The target is a DUF4286 domain-containing protein from Acidobacteriota.

Target sequence: MFCYEVRAAVEDRLRGDFEAYMLAKHIADVLETGCFVRARFESNEGYYATSYIATDKGEIDRYLEHYTEAMRDDFKVHFPVGIELSRTISEE

Starting nanobody, numbered sequentially along its chain: QVQLQESGGGLVQAGGSLRLSCAASGNISNINITGWYRQAPGKERELVASINSGGGIKYADSVKGRFTISRDNAKNTVYLQMNSLKPEDTAVYYCAAILRTDLNPRVLNVVLTLYWGQGTQVTVSS

Folding the sequences together gives this model.
Amino acid sequence: MFCYEVRAAVEDRLRGDFEAYMLAKHIADVLETGCFVRARFESNEGYYATSYIATDKGEIDRYLEHYTEAMRDDFKVHFPVGIELSRTISEE
Amino acid sequence: QVQLQESGGGLVQAGGSLRLSCAASGNISNINITGWYRQAPGKERELVASINSGGGIKYADSVKGRFTISRDNAKNTVYLQMNSLKPEDTAVYYCAAILRTDLNPRVLNVVLTLYWGQGTQVTVSS
Repeated sequence: MFCYEVRAAVEDRLRGDFEAYMLAKHIADVLETGCFVRARFESNEGYYATSYIATDKGEIDRYLEHYTEAMRDDFKVHFPVGIELSRTISEE
Repeated sequence: QVQLQESGGGLVQAGGSLRLSCAASGNISNINITGWYRQAPGKERELVASINSGGGIKYADSVKGRFTISRDNAKNTVYLQMNSLKPEDTAVYYCAAILRTDLNPRVLNVVLTLYWGQGTQVTVSS
């Protein structure tokens, strides 16, 4: 299994809107690409982590090649400023 | 545990109509059936229509105006009405659903799990 993790440092004023967007729309949209079998969304001190689980690395590569641009564009429409993102890929 | 069951597929002549149904069963208290996908031989699975938990609907460009997705919350069932069918619509149609599991009542810690149905064949003859 492979994990694609996105960490979000979200300004306090945006936390409610960010959580609502992630849970109502964004995570479902990512899962519906079929590249990932599940996601975990959690609040930590100082950041949010969204972990998408794929059966193999090739599924993450497929997501990044075919879907990530549209997903990032939609995210930027909703949150043009105030959120800093970082991304990691790991084997689990 | 969670099972998705598609129905309504079959053989139909071009220009005809079919109505697909997707029902969820098992431990389904927090399940959301999110839409329909299809896969034709030699092609990748593609989104056909989706309906999010807030009722927002999206269609693939190739089916706009011909297909209609709808939901019956009382029956926990999602439908795809397919009109004006073309041979190019020939594929296995899958429904998808997302189960939400909250891991902690006091802090945000949520798992979202994707489930696929087994698929139903739609064949449109020319």

All structures and binding effects described here are computed, and none has been measured.

What does L108P+N109T+T113I do in the binder's CDR3 loop? The modelled interface deteriorates, so the starting design remains the incumbent. Binder L108 rests against target E19, F41, S43 and Y48, and proline loses the aromatic partners. Threonine at 109 gives up a hydrogen bond to target R40, while position 113 only grazes the target either way. Either loss could contribute.

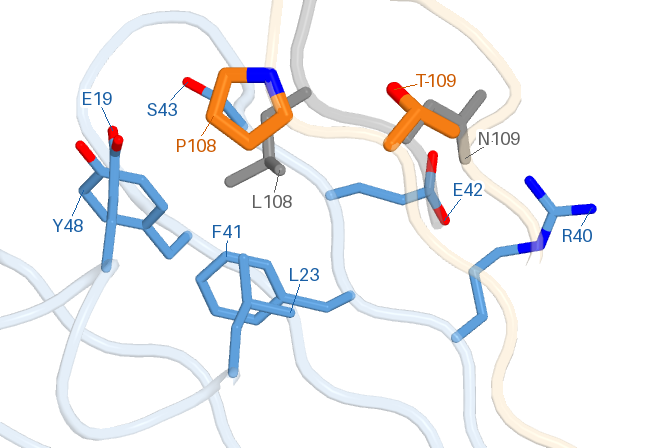
L108P and N109T near target R40, F41 and Y48, with old side chains in gray, new ones in orange and target residues in blue. These views use one predicted model apiece and draw its polar contacts as dashes; the description keeps to bonds found in a majority of the models.

How does L112F fare on its own? Predicted affinity rises, and this variant becomes the incumbent. Phenylalanine keeps leucine's backbone hydrogen bond to target A39 and its contact with target I27. It also reaches target L23, from which binder R100 eases away. The larger ring probably covers this hydrophobic helical surface more fully.

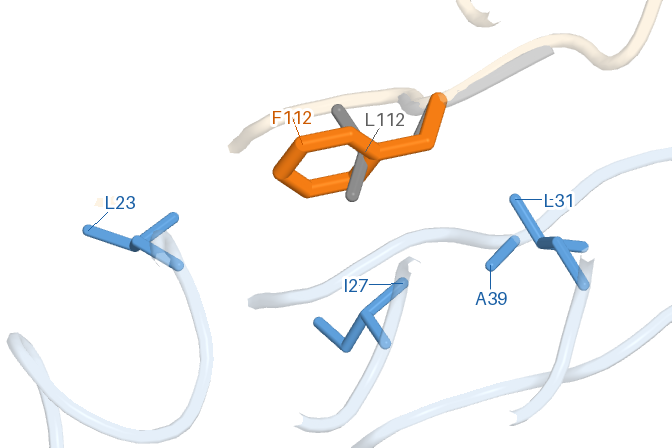
L112F beside target L23, I27, L31 and A39.

What follows from R100F+N109D+F112S? The combination is computed to be unfavorable. Serine retains the backbone bond to target A39 but loses the ring's contacts with target L23 and I27, a plausible cost. D109 forms a salt bridge with target R40, yet sits near the like charge of target E42. F100, like the arginine before it, only brushes target L23.

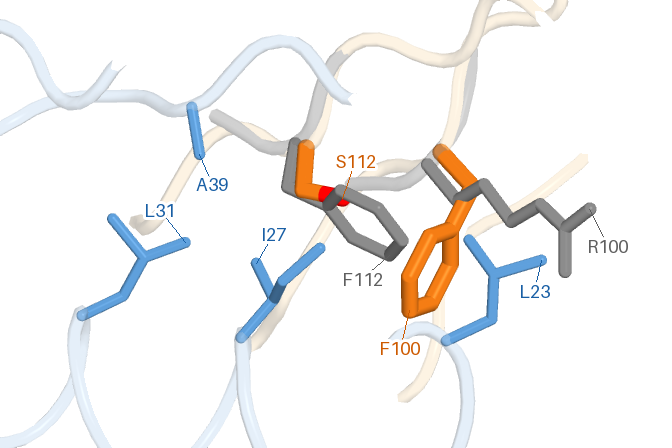
F112S and R100F with target L23, I27, L31 and A39.

How does the design respond to L108E+L114E? Predicted affinity falls sharply. E108 keeps its backbone bond to target S43 but none of leucine's packing, E114 loses the backbone bond to target V37, and the binder shifts on the target. Charged side chains seem poorly suited to these largely nonpolar surroundings, although their separate effects are unknown.

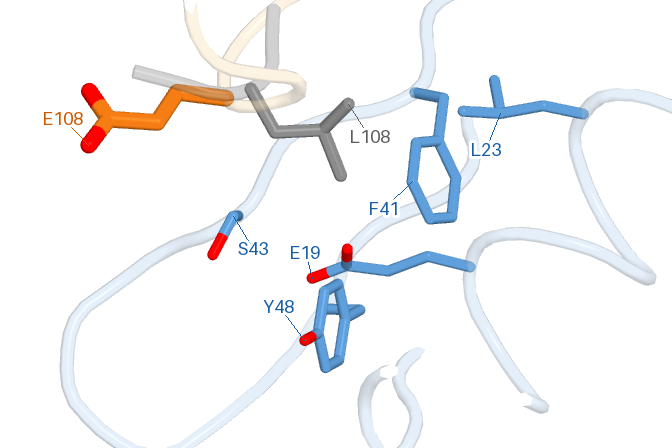
L108E among target E19, F41, S43 and Y48.

What happens with V111E+F112W? The modelled interface improves, giving a new incumbent. Tryptophan keeps target L23 and I27 and extends to L31, A39 and F41, spanning helix and strand. E111 retains valine's contact with target R38 but not R40. Elsewhere, binder T34 leaves target E32, which gains a hydrogen bond from binder S50 and a salt bridge from binder K58. Both the wider hydrophobic coverage and these polar contacts may help.

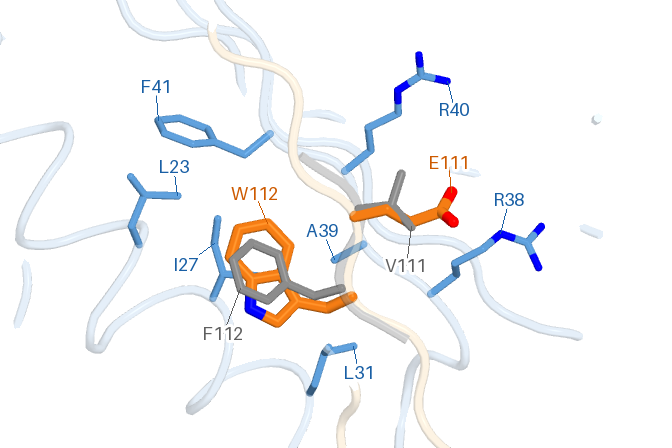
F112W and V111E with target L23, I27, L31, R38 and F41.

Where does L108P+N109T+W112F lead? It is predicted to be damaging. Proline loses contact with target L23, E42 and Y48, and phenylalanine no longer lies against target A39 and F41. Binder S50 and K58 also release target E32. T109 gains contact with target E42, apparently too little to compensate.

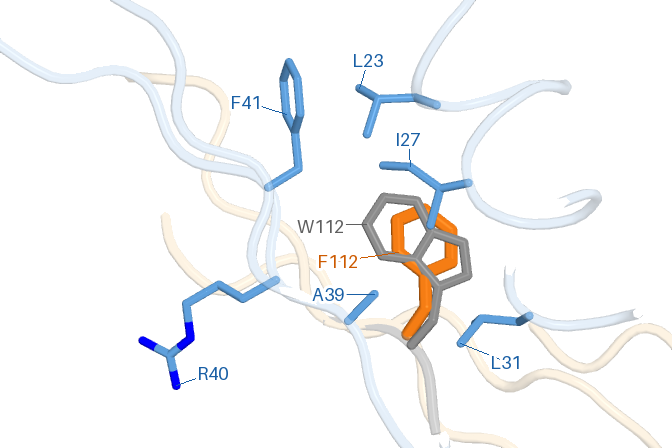
W112F near target L23, I27, L31, A39 and F41.

And I33V+N109T+W112F? This set is predicted to be advantageous and is carried forward. In CDR1, V33 meets target E32, where isoleucine had no stable contact. T109 settles against target R40 and E42, and binder K58 adds a salt bridge to target D29, although F112 covers less than tryptophan did. The previous variant shares N109T+W112F, so the difference lies in keeping L108, adding V33, or both.

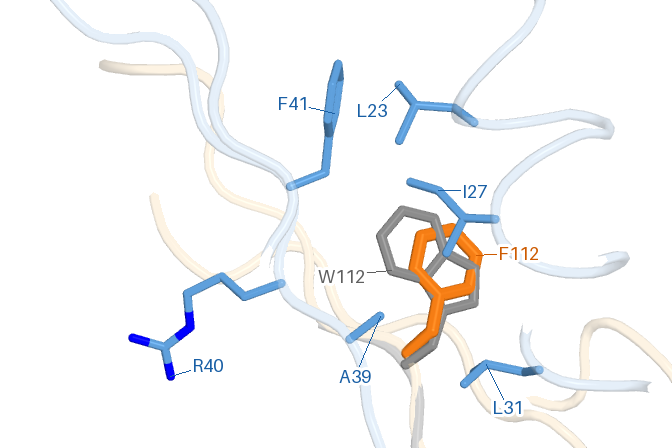
W112F shown with target L23, I27, L31, A39 and F41.

What does T113D change? Predicted affinity holds roughly level, and the incumbent keeps threonine. Packing against target R38 gives way to a salt bridge, and binder E111 pairs with the same arginine, while binder V33 loses target E32. An exposed charge pair may only just repay the cost of shedding water.

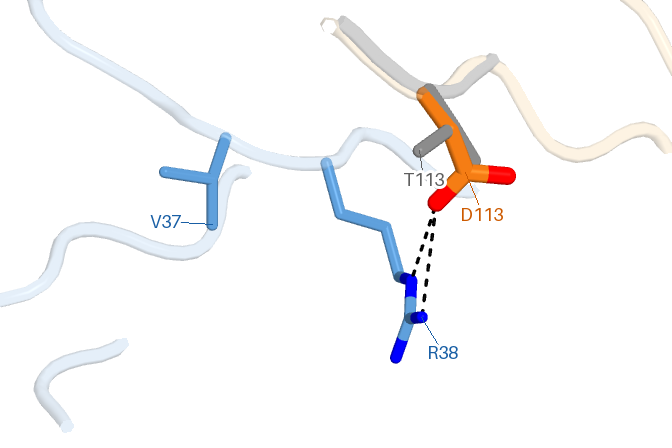
T113D next to target V37 and R38.

How does K58H+R100V+V110Q compare with the incumbent? The modelled interface deteriorates severely. Histidine loses lysine's salt bridges to target D29 and E32, and V100 no longer reaches target L23. Q110 keeps the backbone bond to target F41 but sets a polar amide beside target L23. Binder V33, S50 and I98 also lose target E32, suggesting that a loosened hold on the acidic patch is part of the cost.

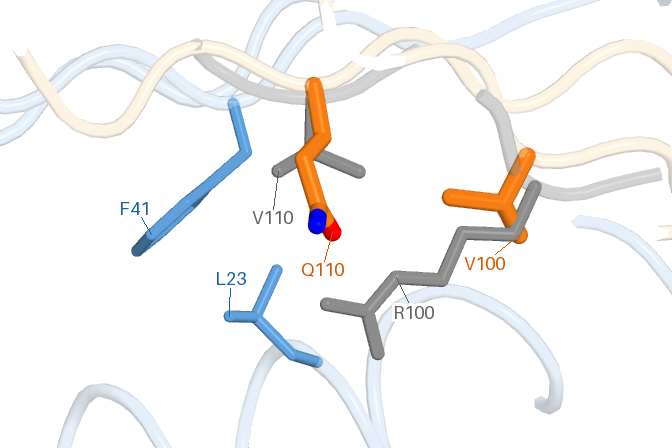
V110Q and R100V with target L23 and F41.

What comes of L103V+L108F+V110G? Predicted affinity falls. F108 only skims target F41 and E42, losing both leucine's snug fit and its backbone bond to target S43. Glycine removes the contact of position 110 with target L23 and may make the loop more flexible. Position 103 had little contact to lose, so the other substitutions are the likelier causes.

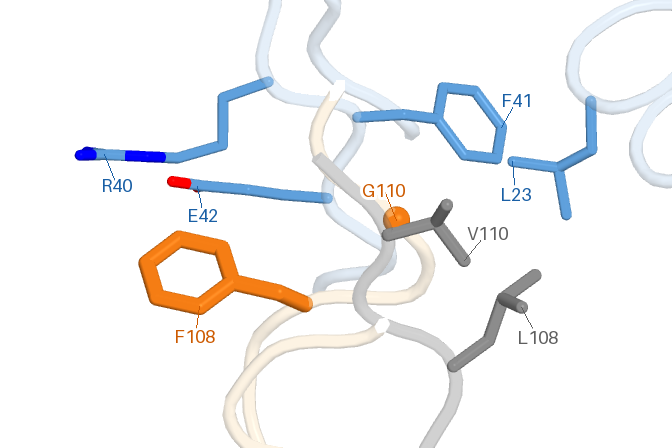
L108F and V110G near target L23, F41 and E42, with the old binder laid onto the new pose.

What is the effect of L114P alone? It is computed to be highly unfavorable. Proline makes contact with target L31 and V37, but the backbone hydrogen bond to V37 disappears, consistent with proline having no amide hydrogen to donate. Binder Y37 and S50 also lose their hydrogen bonds to target E32. Backbone pairing here appears to matter more than added packing.

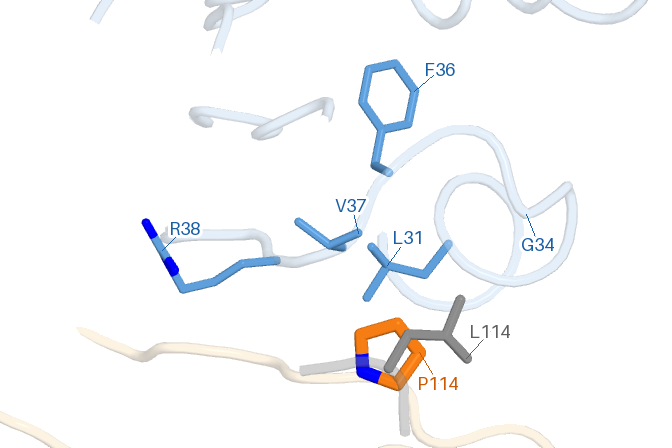
L114P beside target L31, F36 and V37.

How does V33Y+L103D+T113Q turn out? Predicted affinity drops steeply. Y33 still touches target E32, D103 gains a salt bridge to target R40, and Q113 trades contact with target R38 for a hydrogen bond to the backbone of target V37. Binder Y37 and I98 lose their packing against target E32, perhaps disturbed by the bulky new tyrosine, but the contacts do not readily explain so large a fall.

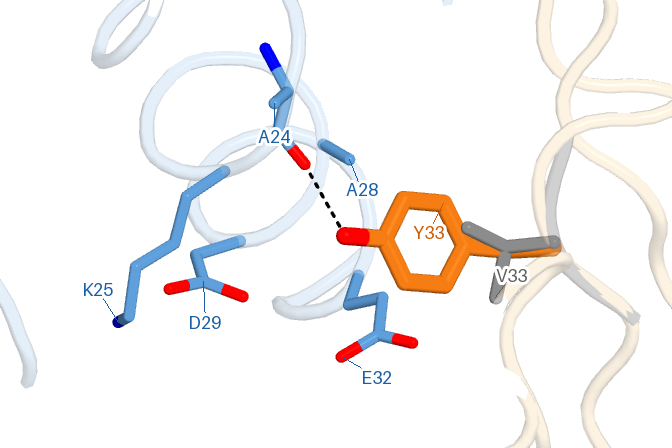
V33Y with target A28, D29 and E32.

What about N30D+L108I? The pair is predicted to be tolerated, with no clear gain, so the incumbent stays. Binder position 30 has no lasting target contact in either form. Isoleucine keeps target E19 and F41 and the backbone bond to S43, while giving up packing against S43 and Y48. A similarly sized aliphatic side chain seems sufficient here.

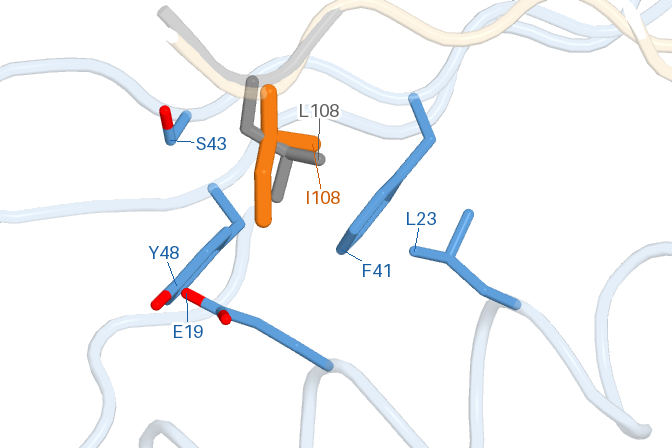
L108I among target E19, F41, S43 and Y48.

What does F112Y do? The modelled interface is about as good as before, and phenylalanine is retained. Tyrosine preserves the contacts with target L23, I27 and A39 and adds a hydrogen bond to the backbone of L23. That bond may simply replace one the hydroxyl would make with water.

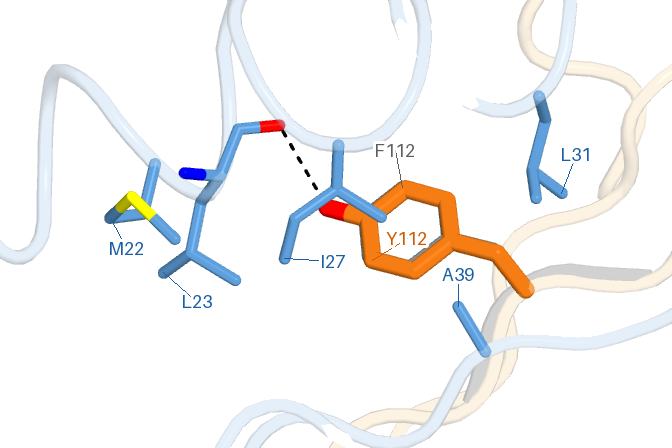
F112Y near target M22, L23, I27 and A39.

How does L103E+F112H+L114F fare? It is predicted to be very damaging. The smaller, more polar H112 exchanges target L23 for L31, while binder V33, S50 and K58 lose their contacts with target E32. These changes seem to outweigh a new salt bridge from E103 to target R40 and new packing of F114 against target L31 and V37, even though the backbone bonds survive.

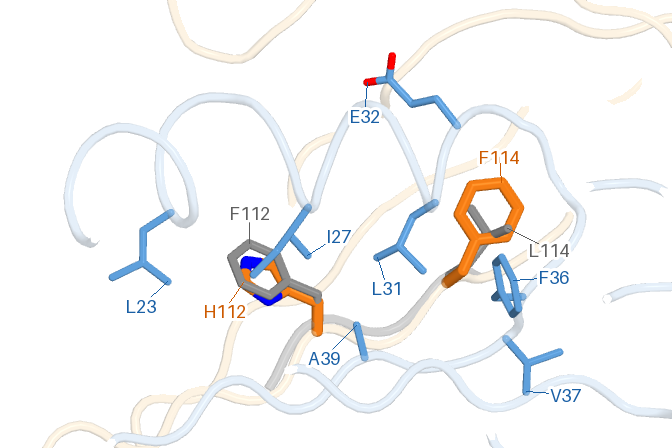
F112H and L114F with target L23, I27, L31, E32 and V37.

What results from T109N+E111L? Predicted affinity is essentially unchanged, and neither substitution is kept. N109 replaces threonine's packing against target R40 and E42 with a hydrogen bond to R40. L111 gives up glutamate's salt bridge to target R40 and leans on target R38 instead. These positions appear able to meet the arginines in several ways.

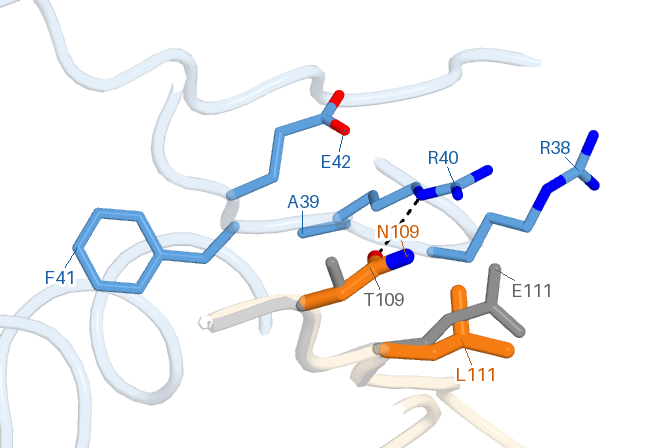
T109N and E111L alongside target R38, R40 and E42.

What happens with K58S+L108I+L114V? The set is computed to be strongly unfavorable. Serine loses the salt bridges to target D29 and E32, and binder S50 and I98 also let go of E32. V114 keeps its backbone bond and gains contact with target L31 and V37, while I108 behaves as it did when tolerated earlier. Losing lysine is therefore the leading suspect, though no variant tests it alone.

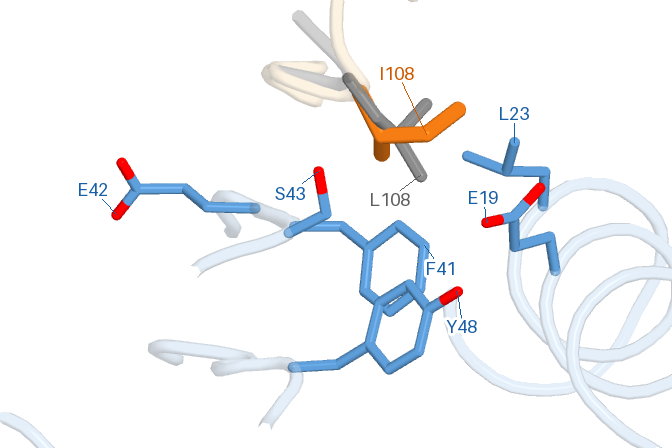
L108I with target E19, F41, S43 and Y48.

The best design overall carries I33V+N109T+V111E+L112F. It is predicted to bind far better than the starting nanobody, and its interface is modelled with confidence.

Final sequence: QVQLQESGGGLVQAGGSLRLSCAASGNISNINVTGWYRQAPGKERELVASINSGGGIKYADSVKGRFTISRDNAKNTVYLQMNSLKPEDTAVYYCAAILRTDLNPRVLTVEFTLYWGQGTQVTVSS

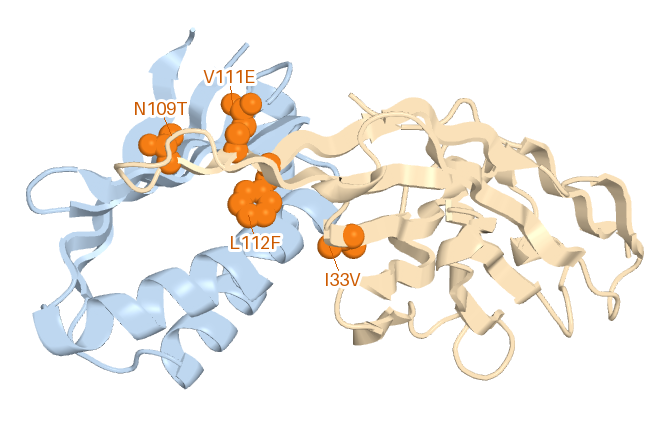
The whole final complex, with the target in pale blue, the binder in pale orange and side chains that differ from the start as orange spheres.

Against this target, the predictions favor a CDR3 that pairs along a target strand, with binder positions 108, 110, 112 and 114 making backbone hydrogen bonds to target S43, F41, A39 and V37, respectively. The best-faring variants have leucine or isoleucine at 108, valine at 110 and leucine at 114. Position 112 suits a sizeable aromatic ring against target L23 and I27, and L112F is the only gain traced to a single substitution. Binder positions 109, 111 and 113, facing the target's charged strand residues, are more permissive.

The predictions also favor holding the target's acidic helical patch, with binder K58 pairing with target D29 and E32, and binder V33, Y37, S50 and I98 gathered around E32. They argue most directly against proline at binder position 114. Combined substitutions also caution against removing K58 and against proline, glutamate or phenylalanine at 108, glycine or glutamine at 110, serine or histidine at 112, and tyrosine at 33. Extra salt bridges to target R38 or R40 bring no reliable predicted benefit.